The target is an HTH LytTR-type domain-containing protein from Eubacteriales, and the sequence used may be just one domain of it. Its site consists of strands and adjoining loops, with hydrophobic side chains flanked by charged and polar ones.

Target sequence: MGECKLLIKENEGILVCGNSTRVARIRVRDINYISCDNRIITIHTDGFQDSFYGKIGEVYNVLKGYGFEYVNESEIVNIMKIRKMHTNYVVLHEETELICSKTCKHRVRELMWN

The starting design was a 73-residue minibinder: NIPSLEEKEEFRNVINELISILIEMIEEGSSKKNLKKFLEFIVSMFDDGGPEYDEFLKDQKEQLEKLMKIINQ

Co-folded model of the target and the binder:
Amino acid sequence: MGECKLLIKENEGILVCGNSTRVARIRVRDINYISCDNRIITIHTDGFQDSFYGKIGEVYNVLKGYGFEYVNESEIVNIMKIRKMHTNYVVLHEETELICSKTCKHRVRELMWN
Amino acid sequence: NIPSLEEKEEFRNVINELISILIEMIEEGSSKKNLKKFLEFIVSMFDDGGPEYDEFLKDQKEQLEKLMKIINQ
């Protein structure tokens, strides 16, 4: 079982993730945030989660042009899903709270105002 | 290691679904750049499988080769 490979299917905003045993299609606009724990990537949506082996930096490289940004070393948020930003964390529309590190705050705030 | 029939079938199903997605992209008029990028993604998946799958995936390889020609025109 290998790491999943990732690519965006343009024109529909679909994230394709697959390896030798599975492939998944996930609408980018449905993604709330991505987390990484011990090389296991989890893509969080309201209705389901998809987990696979991978590197969070590869997920970032694929999604950064679609309004995604790190909130900390292990989590990437969909900026459009942030309901409010506090000093040290963000709250998503579905009520998830994510710690927002000092190094990530400026970039997240900048993207929220664009 | 020799893959089981189930492992071979799972991998073929993955490759077929990826080829289906590439065909969708062609029909939708995706740019040549994006088509080549997805094609490279599929080729990388093939290469990860290794030679023990070659005969089993012969039809998929032929189909992929035909699509490569279309994209490169």

All structures and effects described here were computed rather than measured in the lab.

The binder's first helix ran from target Ser20 past Val23 and Arg25 to Lys9, while its second followed target Lys5 through Glu10. Each mutant carried one replacement in the running best and was compared with it.

Binder Asn34 to Gln, in the second helix, was predicted to bind about as well as the start and was not kept. The longer amide still touched target Glu10 but no longer hydrogen-bonded to it, and binder Glu17 lost its salt bridge to target Arg25. These losses apparently cost little here.

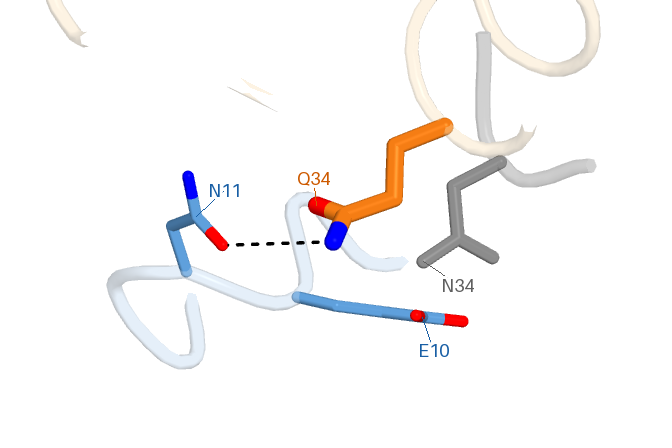
Asn34 to Gln, with the old side chain in gray, the new one in orange, and target Glu10 and Asn11 in blue. Here and below, any dashes link polar atoms that lie close in one sampled model; the discussion ignores those that don't recur across predictions.

Phe41 to Met, also in the second helix, was predicted to bind better and became the running best. The ring had covered target Lys5, Leu6, Leu7 and Val16, whereas methionine touched only Lys5. However, binder Glu28, Ser31 and Asn34 gained hydrogen bonds to target Asn11, Glu10 and Ile8, respectively. A slimmer, flexible side chain may have let the binder settle more favorably.

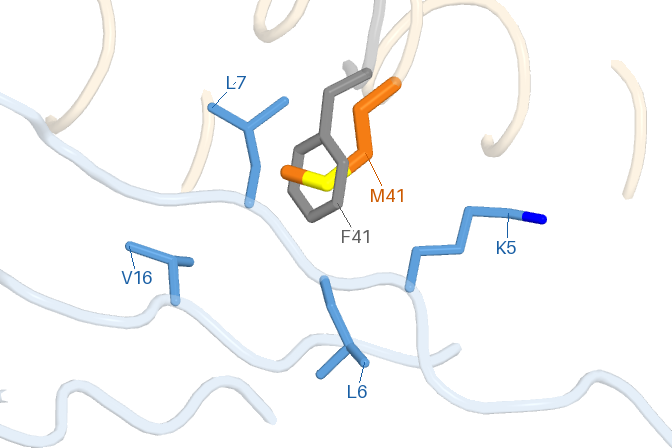
Phe41 to Met beside target Lys5, Leu6, Leu7 and Val16.

With Phe38 to Tyr, one turn away, the mutant was predicted to bind worse. Phenylalanine had rested on target Leu7 and Val16, but tyrosine kept only Leu7, and hydrogen bonds to target Glu10 disappeared. The added hydroxyl probably suited this hydrophobic patch poorly.

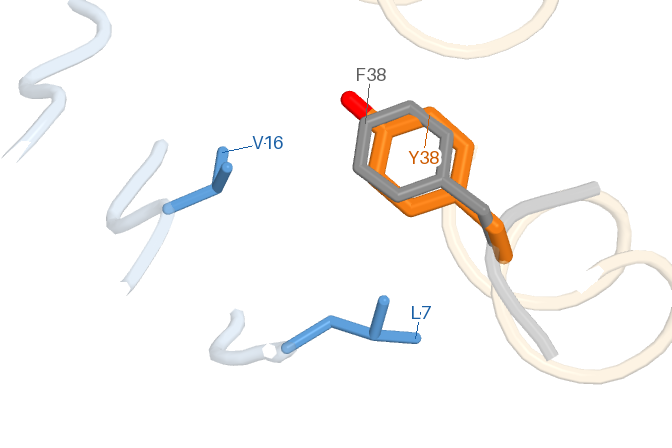
Phe38 to Tyr with target Leu7 and Val16.

Val14 to Gln, in the first helix, was predicted to bind far worse. Valine had nestled against target Thr21, Arg22 and Val23, and the mutant could not be placed reliably on the target. Glutamine may have been too long for this spot.

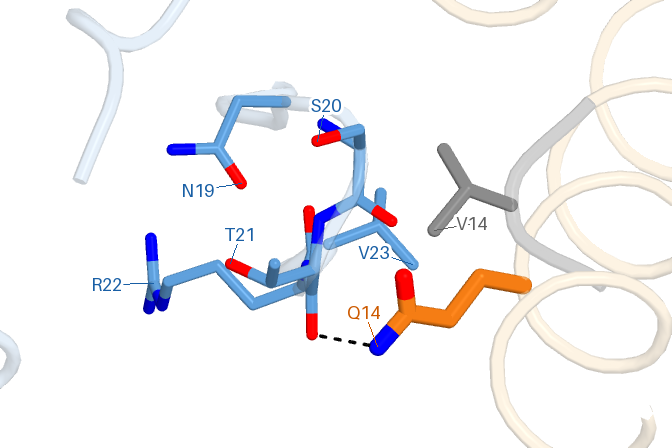
Val14 to Gln alongside target Asn19 through Val23.

Glu28 to Tyr, at the end of that helix, made predicted binding far worse. Glutamate had formed a salt bridge with target Lys9 and, through its backbone, a hydrogen bond with Asn11. No dependable complex emerged, so either the lost charge or the bulky ring could have been responsible.

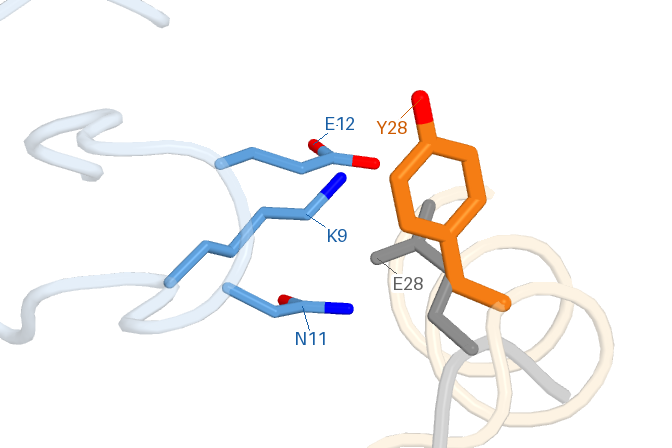
Glu28 to Tyr with target Lys9, Asn11 and Glu12.

The Glu17 to Pro mutant was predicted to bind far worse, and its position on the target was uncertain. Glutamate had touched target Val23 and paired with Arg25. Proline lacks both that charge and a backbone amide hydrogen, so it may also have distorted the first helix.

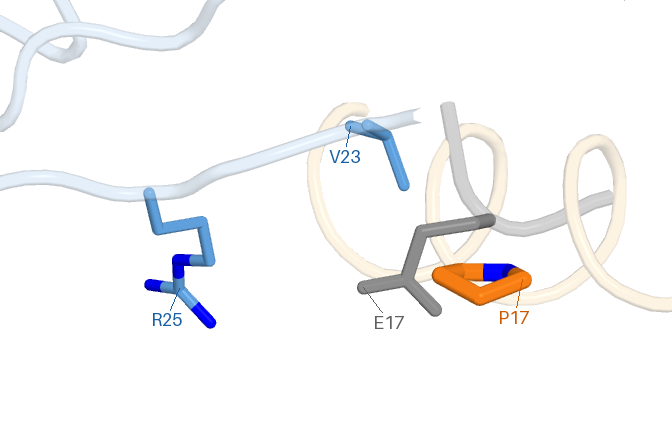
Glu17 to Pro near target Val23 and Arg25.

Val14 to Ser left predicted binding essentially unchanged, so valine stayed. Serine traded valine's packing for contact with target Ser20 and hydrogen bonds to the backbone of Asn19 and Arg22. Binder Phe11 also gained a backbone hydrogen bond with target Ser20. Taken with the glutamine result, this suggested that size mattered more here than polarity.

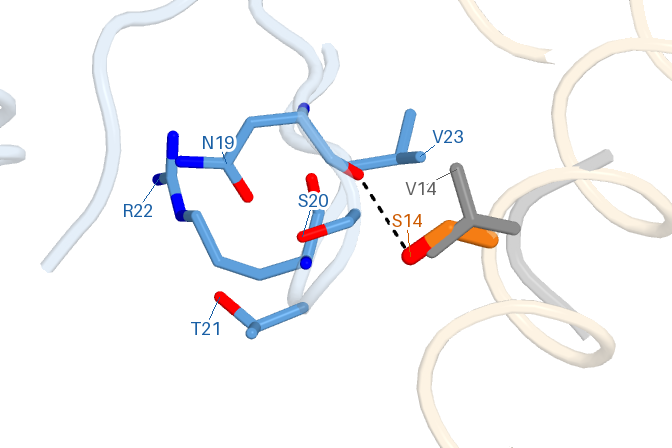
Val14 to Ser alongside target Asn19 through Val23.

Met41 to Glu was predicted to bind worse. The side chain shifted from target Lys5 to Leu7 without forming a salt bridge, and binder Lys37 and Ser44 lost their packing. A carboxylate against leucine plausibly gave up water without compensation.

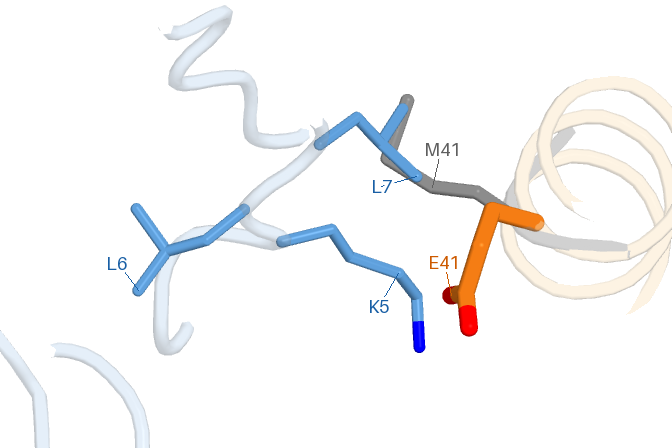
Met41 to Glu beside target Lys5, Leu6 and Leu7.

For Ser44 to Lys, further along the second helix, the prediction was worse binding. Serine had hydrogen-bonded to target Lys5, whereas the replacement put another positive charge beside it. Repulsion likely outweighed a new contact between binder Met41 and target Leu7.

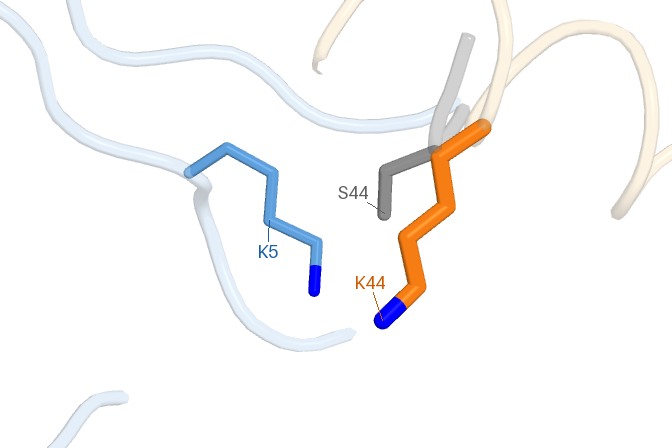
Ser44 to Lys next to target Lys5.

Glu28 to Ile was predicted to bind far worse and gave no trustworthy binding arrangement. Isoleucine and tyrosine differ greatly in shape, but neither can form a salt bridge with target Lys9. That pointed to the charge being valuable, even with target Glu12 nearby.

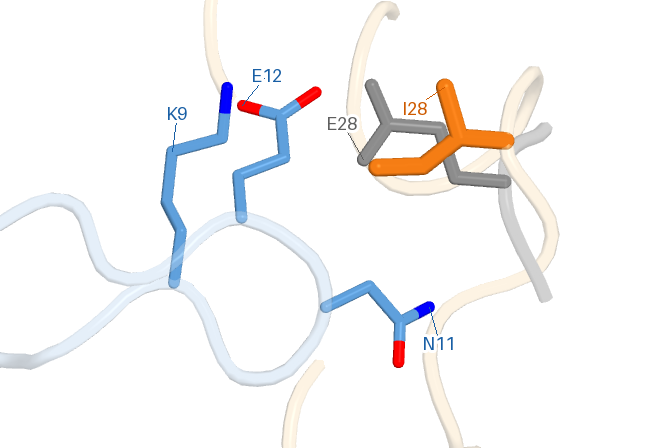
Glu28 to Ile with target Lys9, Asn11 and Glu12.

Ser30 to Glu, in the loop between the helices, was predicted to bind far better and joined Met41 in the running best. Serine had hydrogen-bonded to target Asn11. Glutamate lay along target Lys9, Glu10 and Asn11 and hydrogen-bonded to the backbone of the latter two, while binder Gly29 gained a backbone hydrogen bond to Asn11. Carboxylates are good partners for backbone amides, and this grip seemingly outweighed both the nearby charge of target Glu10 and its lost hydrogen bonds with binder Ser31 and Asn34.

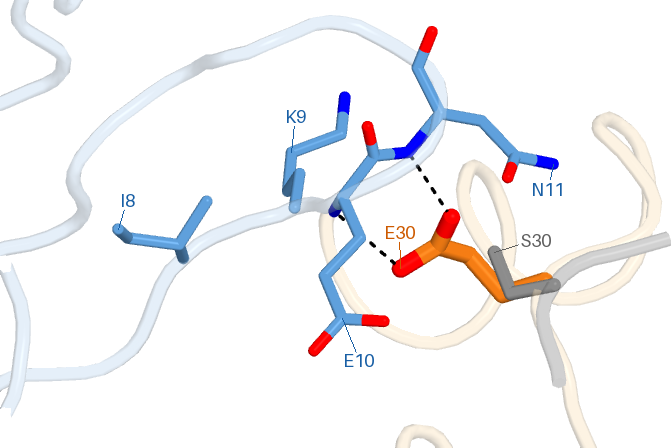
Ser30 to Glu beside target Ile8 through Asn11.

The binder's own Glu10 to Ile, early in the first helix, made no appreciable difference to predicted binding and was not carried forward. Both side chains leaned on target Thr21, suggesting that the contact did not need a charge.

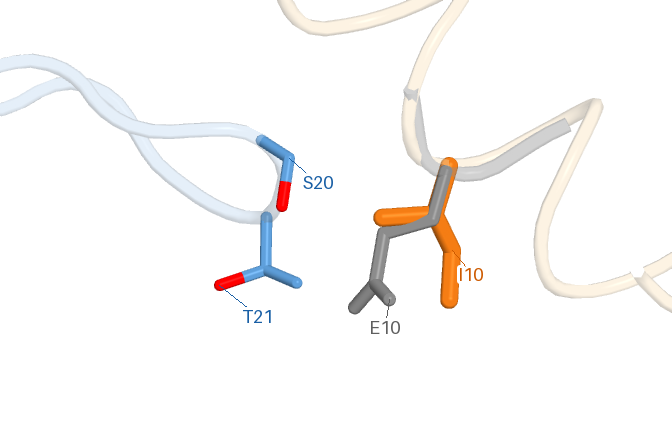
Binder Glu10 to Ile near target Ser20 and Thr21.

With Glu30 to Met, the design was predicted to bind far worse. Methionine still lay against target Lys9, Glu10 and Asn11, but the hydrogen bonds to their backbone were gone, and binder Ile21 lost contact with target Lys9 and Val16. Filling the space was apparently not enough.

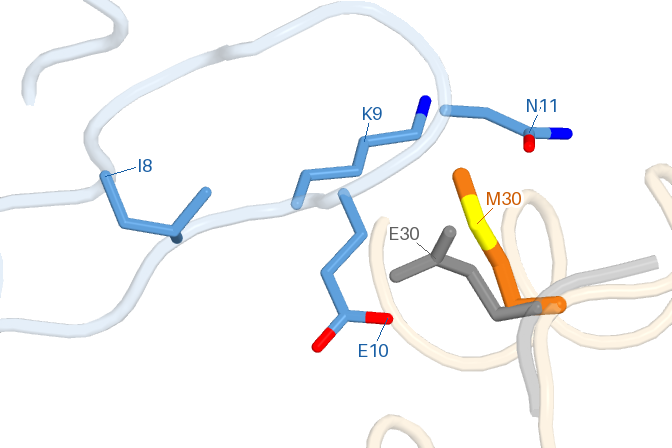
Glu30 to Met beside target Ile8 through Asn11.

Asn34 to Asp was predicted to bind far worse. Asparagine had hydrogen-bonded to the backbone of target Ile8. Aspartate, similar in shape but unable to donate a hydrogen bond, lost that link and set a negative charge beside target Glu10. Binder Gly29 and Glu30 also lost contacts, so the disturbance may have spread to the loop.

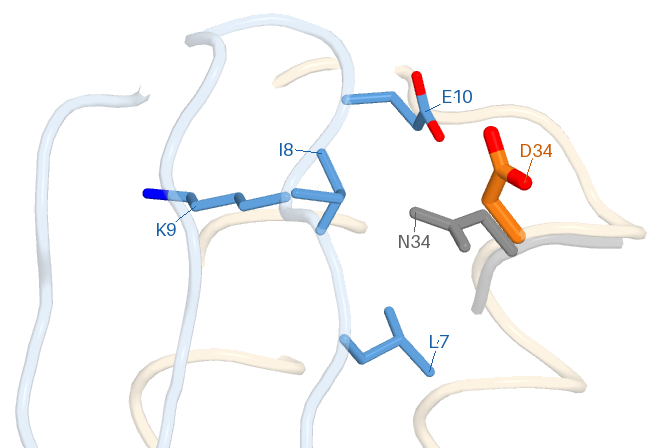
Asn34 to Asp with target Leu7 through Glu10.

Met45 to Ile, in the second helix, gave a mutant predicted to bind better, and it became the running best. Isoleucine kept the contacts with target Lys5 and Asn19 and added Gly18. Binder Val14 and Ser44 also gained packing against target Ser20 and Lys5, respectively. The branched side chain probably fitted well over the backbone that glycine leaves exposed.

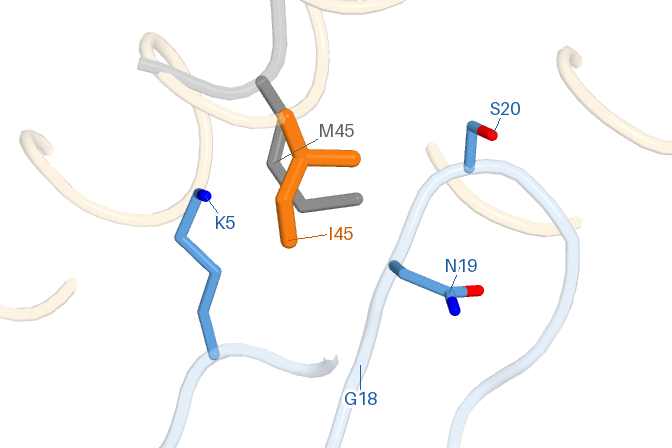
Met45 to Ile near target Lys5, Gly18, Asn19 and Ser20.

Asn34 to Gln, tried again in this new background, was predicted to bind worse. Glutamine kept the hydrogen bond to target Ile8 and the contact with Glu10, and also reached Leu7, so the contacts did not explain the decline. Its earlier neutral result suggested that the effect depended on the surrounding design.

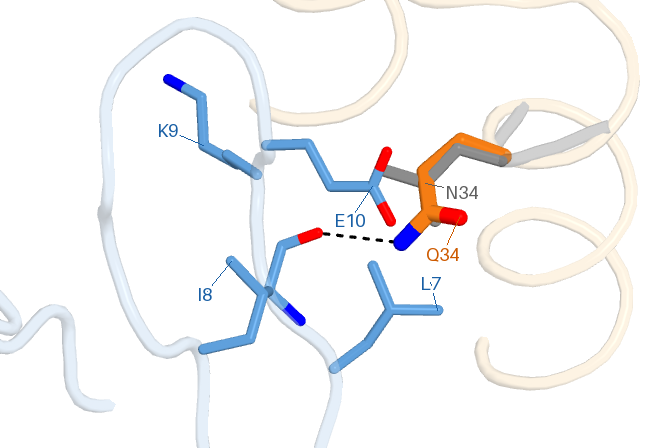
Asn34 to Gln with target Leu7 through Glu10.

The best design overall combined Phe41 to Met, Ser30 to Glu and Met45 to Ile. It was predicted to bind far better than the start, with a confidently modelled interface.

Final sequence: NIPSLEEKEEFRNVINELISILIEMIEEGESKKNLKKFLEMIVSIFDDGGPEYDEFLKDQKEQLEKLMKIINQ

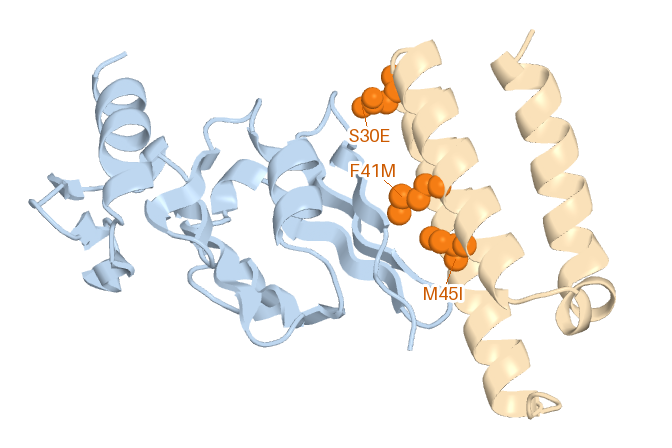
The final complex, with the target in pale blue, the binder in pale orange, and side chains that differ from the start as orange spheres.

Against this target, the predictions favored a hydrophobic center of the right shape: binder Phe38 on target Leu7 and Val16, a flexible Met41 on target Lys5 and Leu6, and a branched Ile45 over target Gly18. At the target's Lys9 to Asn11 turn, they favored specific polar partners, namely binder Glu28 for the salt bridge and Glu30 for backbone hydrogen bonds, with a neutral Asn34 bonded to nearby target Ile8. Binder Glu17, Glu24 and Asp48 supplied further salt bridges, although the last two were never varied. Binder position 14 did best with a small side chain, valine or serine, while position 10 accepted glutamate or isoleucine.

The binder changes that the predictions disfavored were hydrophobic or aromatic replacements at 28, methionine at 30, glutamine at 14 or (in the final background) 34, added polarity at 38 or 41, and proline within the first helix. Like charges at 34 and 44 also fared poorly, whereas the acids at 28 and 30 seemed to tolerate a like-charged neighbor because each had a good partner of its own.